Interface edits in a nanobody against an HTH iclR-type domain

The starting design was a 122-residue nanobody (VHH), modelled against helices and loops of an HTH iclR-type domain-containing protein from a Chloroflexota bacterium. It met the target through CDR2, CDR3 and part of its framework. All structures and changes in binding described here were calculated, and none was measured.

Target sequence: MPLKYAEQVLGALGPGERRSASEISAELGLPLRPVYRTLTALYSQRLVNRDVSRGRRPALWWRPDVR

Starting design: QVQLVESGGGSVQPGESLRLSCQASGRIFSKLNMAWYRQAPGKQRELVARITTSGKTFYGDSAWGRFTISRDNTRNTVYLQMTSLNVEDTAVYYCNGLLRSGGSVIKIDDYWGRGTQVTVSS

Computed backbone of the complex, before any changes:
């Protein structure tokens, strides 16, 4: 089943960009929870990477280099 | 295949304006989300602006209130109107096209132009 917001979320992760779920949510005008769920599903499908949160800094997400 | 060619760069004084253009070859321009990025020497490339196929825009922090992205699908062209330029805007400006294939399989392809130099100096 395709994710409802997958294409929008991927479009908010430009090449070389690393962004938090809240930044993506703000760009797209979508609630944070669906954006986070979409990112997590894309991560499980290897379509995005993430780092871990560091202290008060949120996790960052990015598209892997697909060339 | 898509080729992107930027134009409109040049040298200007602080406070002046420039309009950048990026023309796409091929028939898929109307399917591309378009963006402008810039890179100054020794700095990481940064997003300036995005425009979706439907015309929705997003601006990076560097562009705030001064730059306008637009597109003309009949001319296969995306524009960046830059006003109130300052020295920190000096960079190579790159056009980017993002193709997202529809259907049940998500494919993302990026296309890059070679860049156009913008220099702001007194």
């Amino acid at each position: 089943m395709p994710l409802k917001y997958a294409e929008q979320v991927l479009g908010a992760l430009g090449p070389g960009e690393r962004r938090s779920a809240s930044e993506i949510s703000a760009e797209l005008g979508l609630p944070l929870r669906p954006v986070y769920r979409t990112l997590t599903a894309l991560y499980s499908q290897r379509l995005v990477n993430r780092d871990v949160s560091r202290g008060r800094r949120p996790a960052l997400w990015w598209r892997p280099d697909v060339r | 295949q898509v080729q992107l060619v930027e134009s409109g760069g040049g040298s200007v004084q602080p406070g002046e304006s420039l309009r950048l253009s990026c023309q796409a070859s091929g028939r898929i321009f109307s399917k591309l989300n378009m963006a402008w990025y810039r890179q100054a020497p020794g700095k990481q490339r940064e997003l300036v602006a995005r425009i979706t196929t439907s015309g929705k825009t997003f601006y990076g922090d560097s562009a705030w209130g001064r730059f306008t992205i637009s597109r003309d699908n009949t001319r296969n062209t995306v524009y960046l109107q830059m006003t109130s330029l300052n020295v920190e805007d000096t960079a190579v400006y790159y056009c980017n096209g993002l193709l997202r294939s529809g259907g049940s399989v998500i494919k993302i392809d990026d296309y890059w132009g070679r860049g156009t130099q913008v220099t702001v100096s007194s």

Numbering runs sequentially along each chain, not by an antibody scheme. In the binder's CDR2, R50 formed salt bridges with target E17 and E27 and hydrogen-bonded to the backbone of A12. Binder K56 hydrogen-bonded to the backbone of target L28, and binder F58 lay against target E27. Framework residues Y37 and W112 rested on target P15, with Y37 also hydrogen-bonding to target E17. In CDR3, R100 contacted target E7, I108 met target L10, and D110 paired with target R63. Each variant was made from, and compared with, the current lead, initially this design.

The first variant combined L32Y and F58N. Binder L32, in CDR1, had no consistent target contact, while F58 lay against target E27. The variant was a poorer predicted binder than the starting design. It could not be placed reliably on the target, and the effects of the two edits could not be separated.

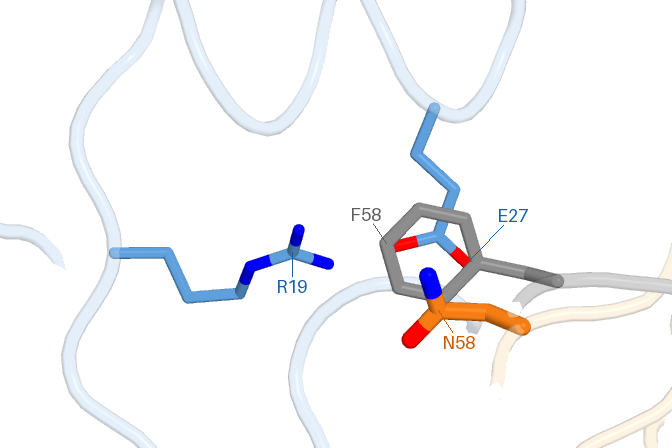
F58N near target R19 and E27, with the old side chain in gray, the new one in orange and target residues in blue. Each close-up shows one of several predicted models, with close polar atoms joined by dashes; a bond that most other predictions lack is treated as absent in the text.

I106S replaced a CDR3 isoleucine that only grazed target A6 and L10. It scored below the current lead, and its binding position was uncertain. A small polar serine may have suited this nonpolar patch less well, even though the original contact was light.

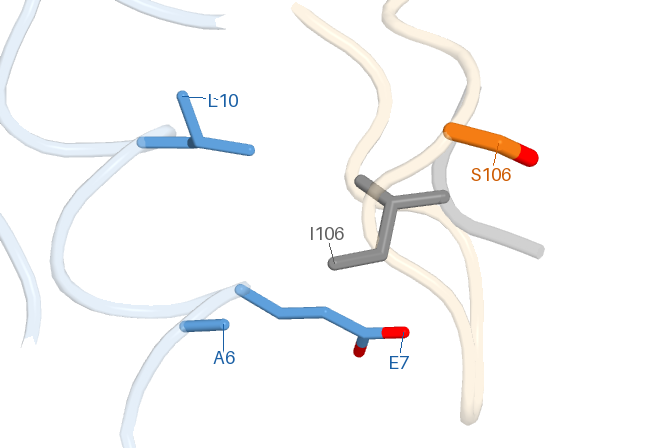
I106S beside target A6, E7 and L10.

D110Q put a neutral amide in place of the CDR3 aspartate that formed a salt bridge with target R63. The variant was predicted to bind worse. No dependable complex emerged, but losing the negative charge opposite the arginine was a plausible cause.

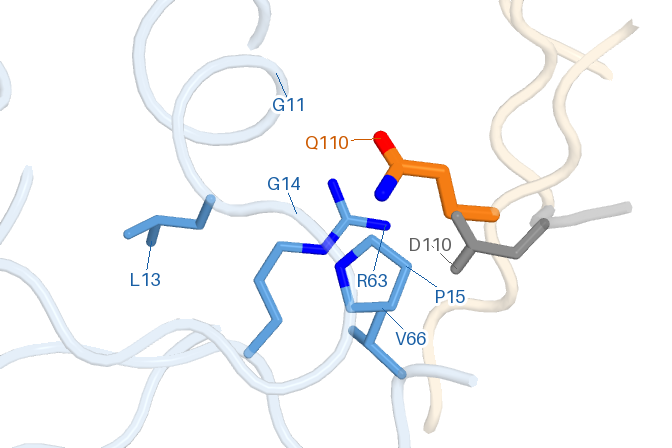
D110Q with nearby target residues, including P15, R63 and V66.

F58W enlarged the ring next to target E27, while I106K placed a charge where isoleucine had brushed target A6 and L10. The calculation disfavored the pair and left its placement unresolved. Either the bulkier ring or a lysine beside nonpolar residues could have been responsible.

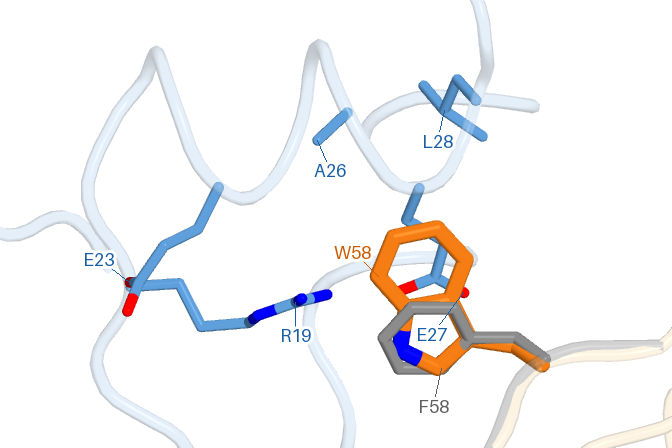
F58W laid onto the earlier design's pose, near target R19, E27 and L28.

N96Y replaced an asparagine at the base of CDR3 that had only faint contact with target P15. The variant was expected to be a much stronger binder and became the current lead. The tyrosine lay against P15 and hydrogen-bonded to target R63. Its ring probably offered the proline a broad surface while carrying a hydroxyl within reach of the arginine. Elsewhere, binder N33 gained a hydrogen bond to target E7, R50 gained one to the backbone of target G11, and L98 met target L10. Binder Y37 lost its packing against target E17.

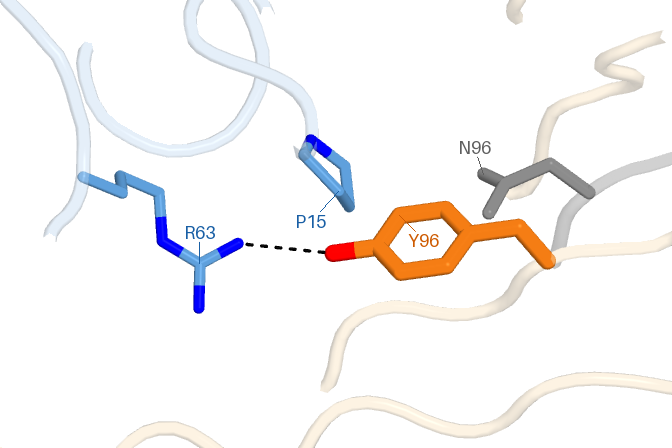
N96Y with target P15 and R63.

R50L removed the CDR2 arginine that paired with target E17 and E27 and hydrogen-bonded to the backbone of G11 and A12. It scored far below the current lead, with no trustworthy binding mode. Leucine can form neither salt bridges nor side-chain hydrogen bonds. That loss apparently outweighed any relief from removing a positive charge near target R19.

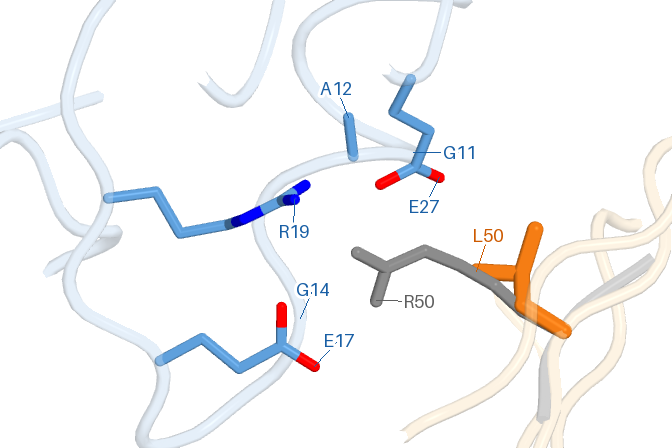
R50L laid onto the earlier design's pose, near target G11, A12, E17, R19 and E27.

Y96N and D110S changed both binder residues that engaged target R63, including the ring against target P15. The variant was predicted to bind far worse, and its contacts could not be established. Reversing the tyrosine edit could alone have explained a large drop, so the cost of the serine was unclear.

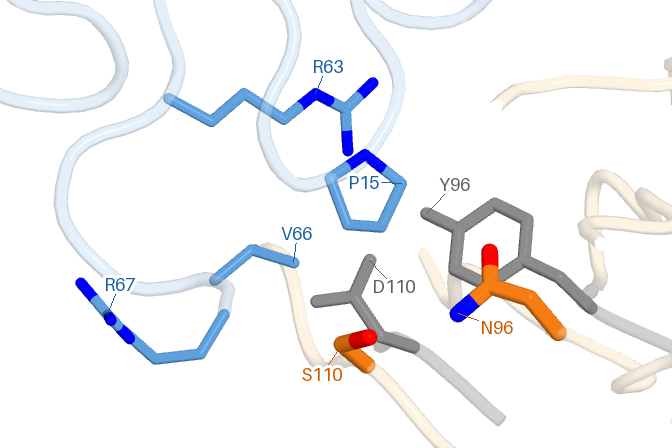
D110S and Y96N near target P15, R63, V66 and R67.

Y96N was next paired with K56Q, which replaced a CDR2 lysine then hydrogen-bonded to the backbone of target E27 and L28. This was a much poorer predicted binder, without a settled position on the target. Loss of the tyrosine's contacts with P15 and R63 was again a sufficient explanation, leaving the effect of the glutamine unknown.

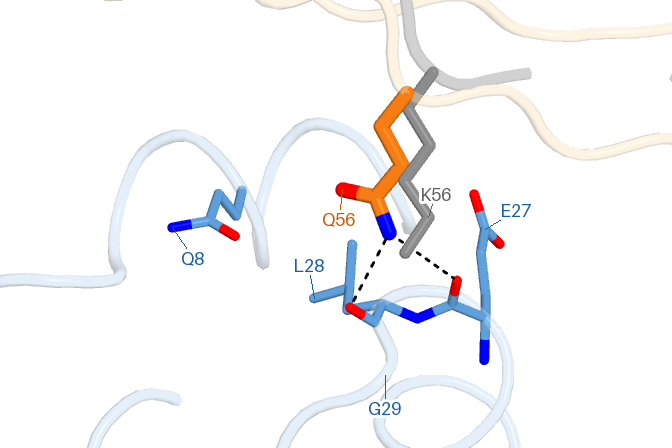
K56Q near target Q8, E27, L28 and G29.

R50L was combined with L98I, removing the arginine paired with target E17 and E27 and reshaping a CDR3 side chain that touched target L10. The calculation strongly disfavored the variant and gave no reliable complex. Since R50L had fared similarly alone, this said little about isoleucine at position 98.

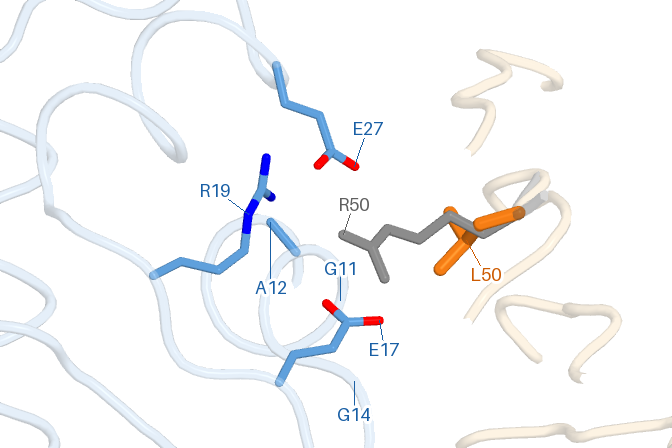
R50L from this variant laid onto the earlier design's pose, near target A12, E17, R19 and E27.

T52S in CDR2 and K107R in CDR3 were conservative edits to residues with no sustained target contact. The variant was a better predicted binder and became the current lead, carrying both edits forward with N96Y. Neither new residue made a steady contact either. Binder K56 came to rest against target L28, while L98 lost contact with target L10. These shifts did not clearly explain the gain, and neither edit could be credited alone.

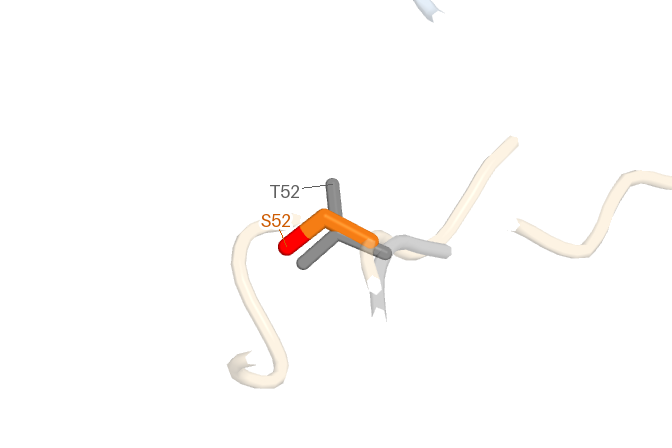
T52S, with no target residue close enough to be drawn.

R50Y exchanged the arginine between target E17 and E27 for an aromatic residue, and I106V shortened an isoleucine that now sat against target L3 and L47. The variant was expected to be a much weaker binder, and its orientation was uncertain. Loss of the salt bridges was the likeliest cause, as with R50L, although the valine may have contributed.

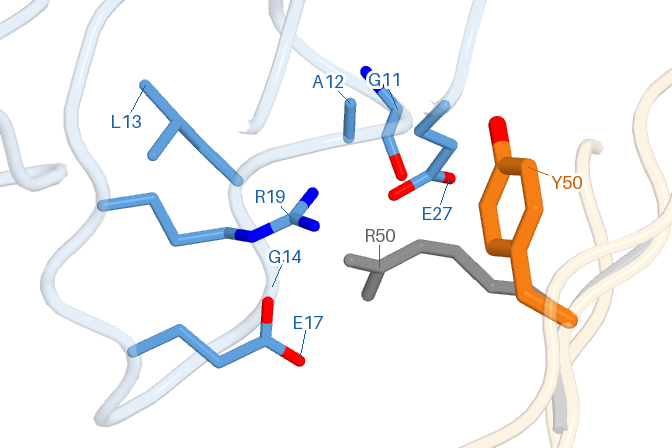
R50Y laid onto the earlier design's pose, near target G11, A12, E17, R19 and E27.

I106N, made alone, put a polar amide in place of the isoleucine against target L3 and L47. It scored below the current lead. The asparagine only skimmed target Q45 and L47, although binder L98 regained its contact with target L10. Together with I106S, this suggested that the leucine-rich patch preferred a hydrophobic partner.

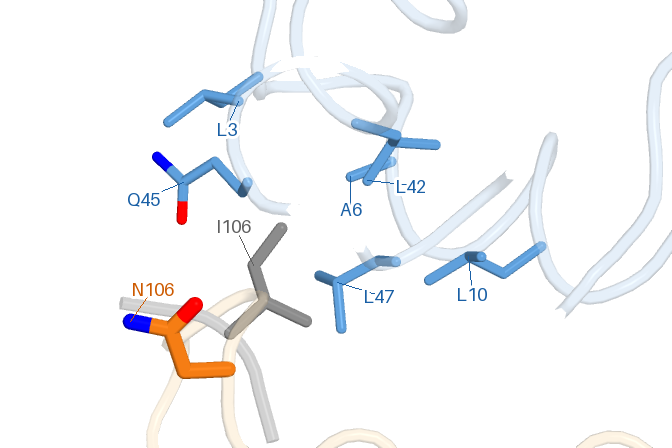
I106N among target L3, A6, L10, L42, Q45 and L47.

F58N, this time by itself, removed a CDR2 ring that lay against target R19 and E27. The variant was predicted to bind worse. Asparagine kept the contact with E27 but not with R19, so the broader phenylalanine probably covered these long side chains more fully.

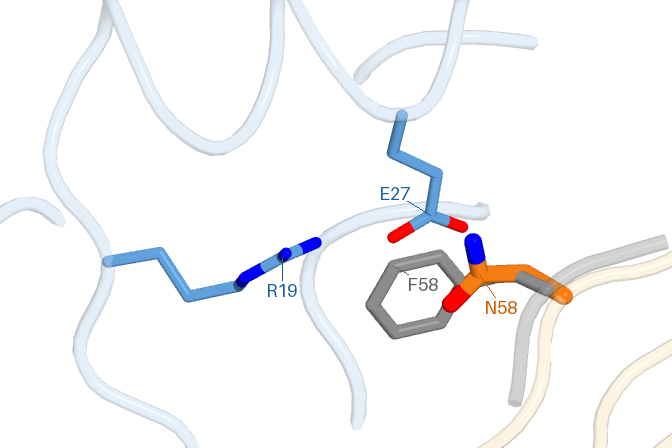
F58N with target R19 and E27.

Y96S and D110G cut back the tyrosine against target P15 and R63 and the aspartate paired with R63. The variant scored far below the current lead and could not be positioned with confidence. Serine presumably lacked the tyrosine's reach, while glycine offered no charge and may have loosened the loop. Their separate shares were unknown.

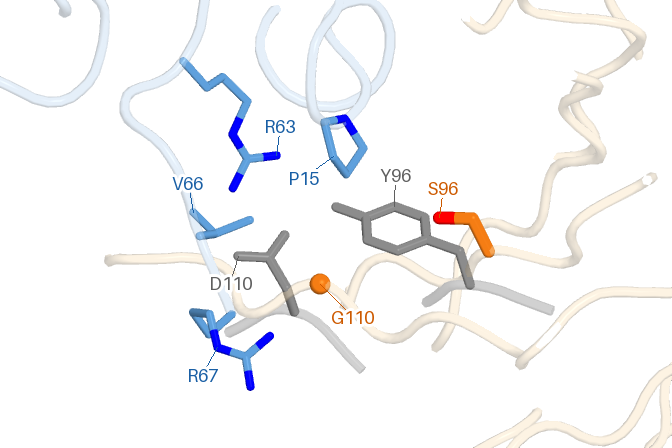
D110G and Y96S near target P15, R63, V66 and R67.

S104M lengthened a CDR3 residue that hydrogen-bonded through its backbone to target Q45. Predicted binding was essentially unchanged, and the edit was not carried forward. Methionine kept the bond, and the backbone of binder I106 gained one to Q45. A main-chain contact need not depend on the side chain, which may explain the tolerance.

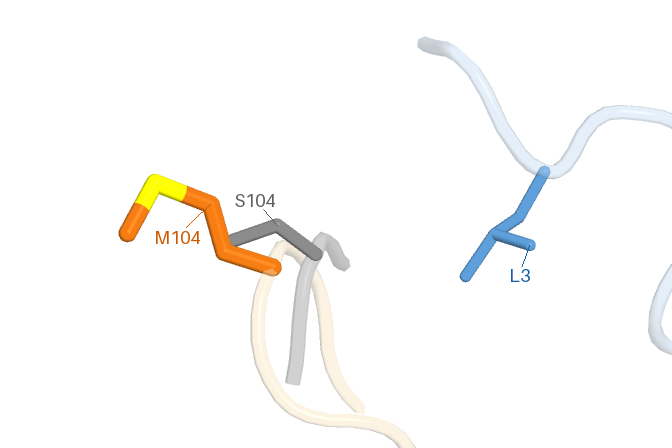
S104M near target L3.

Y96N alone restored the original asparagine in place of the tyrosine that touched target P15 and hydrogen-bonded to R63. The variant was a much poorer predicted binder. Asparagine still contacted P15, but the bond to R63 disappeared, as did the one between binder N33 and target E7. Contact with the proline thus seemed insufficient without the tyrosine's size and reach.

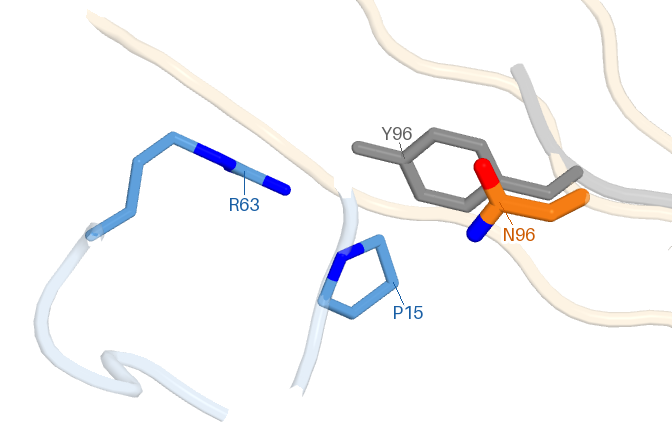
Y96N with target P15 and R63.

R100V replaced a CDR3 arginine that lay against target E7 without forming a salt bridge. The calculation favored the variant, which became the current lead. Valine kept the E7 contact and added one with target L10. Binder L98 also returned to L10, and I106 reached target A6. A compact nonpolar residue probably fitted this helix face better and let its neighbors settle closer.

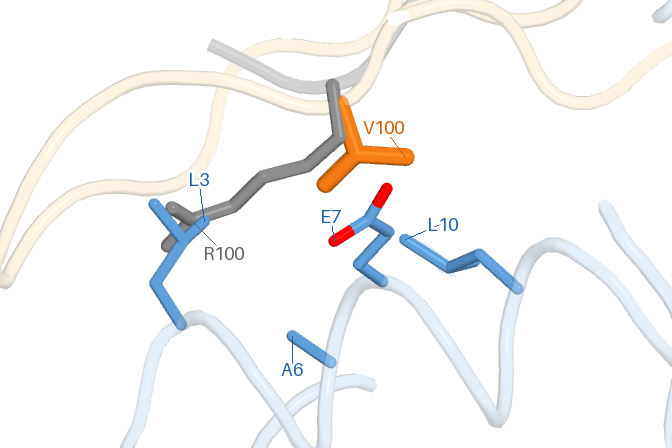
R100V beside target L3, A6, E7 and L10.

I108V trimmed one carbon from a CDR3 side chain that contacted target L10 and L47. It scored about level with the current lead and was not retained. Valine touched only L47, and binder R45 came near the like charge of target R67. The lost L10 contact may have mattered little because binder L98 and V100 also covered that leucine.

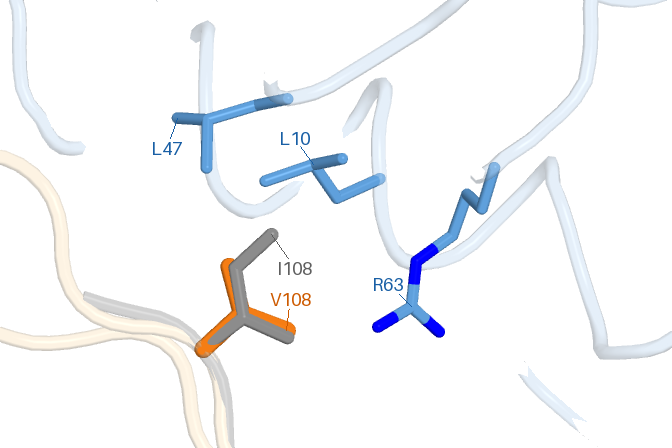
I108V with target L10, L47 and R63.

F58L replaced the ring against target E27, and D110E lengthened the acid paired with target R63. The variant was expected to be a weaker binder. Both new residues kept those contacts, but binder Y37 lost its hydrogen bond to target E17, and W112 lost its packing and hydrogen bond with target R67. The altered shapes may have shifted the framework against the target, though neither edit was isolated.

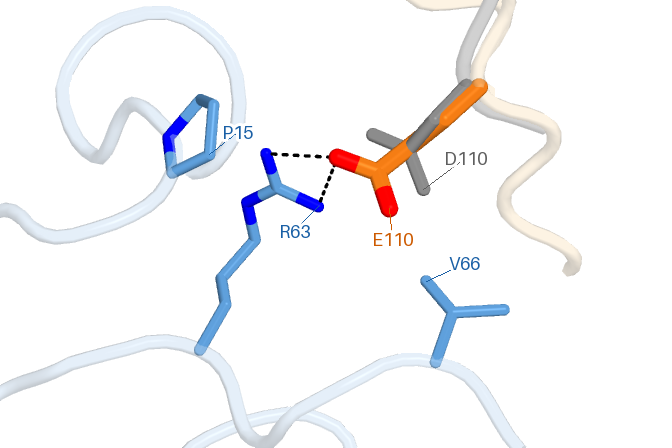
D110E near target P15, R63 and V66.

The best design overall carried T52S, N96Y, R100V and K107R. It was predicted to bind far better than the starting design, and its interface was modelled with confidence.

Final design: QVQLVESGGGSVQPGESLRLSCQASGRIFSKLNMAWYRQAPGKQRELVARISTSGKTFYGDSAWGRFTISRDNTRNTVYLQMTSLNVEDTAVYYCYGLLVSGGSVIRIDDYWGRGTQVTVSS

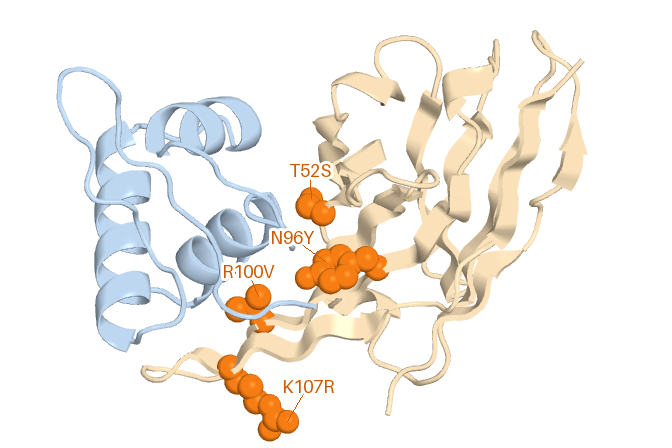
The final complex, with the target in pale blue, the binder in pale orange and side chains that differ from the start as orange spheres.

The predictions favored a binder anchored by arginine at position 50 and tyrosine at position 96. The arginine paired with target E17 and E27 and bonded to the backbone of G11 and A12, while the tyrosine covered target P15 and bonded to R63. Every variant that gave up either was strongly disfavored. Aspartate at 110 supplied the charge opposite target R63, phenylalanine at 58 covered target E27, and framework Y37 and W112, which were never edited, added aromatic contacts around target P15.

Against the target's nonpolar patch of L3, A6, L10 and L47, the predictions favored aliphatic CDR3 side chains, notably valine at 100 and isoleucine at 106, alongside L98 and I108. Methionine at 104 and valine at 108 were tolerated without gain. The calculations argued against polar residues at 106, uncharged residues at 50 or 110, and small polar replacements for the rings at 58 and 96.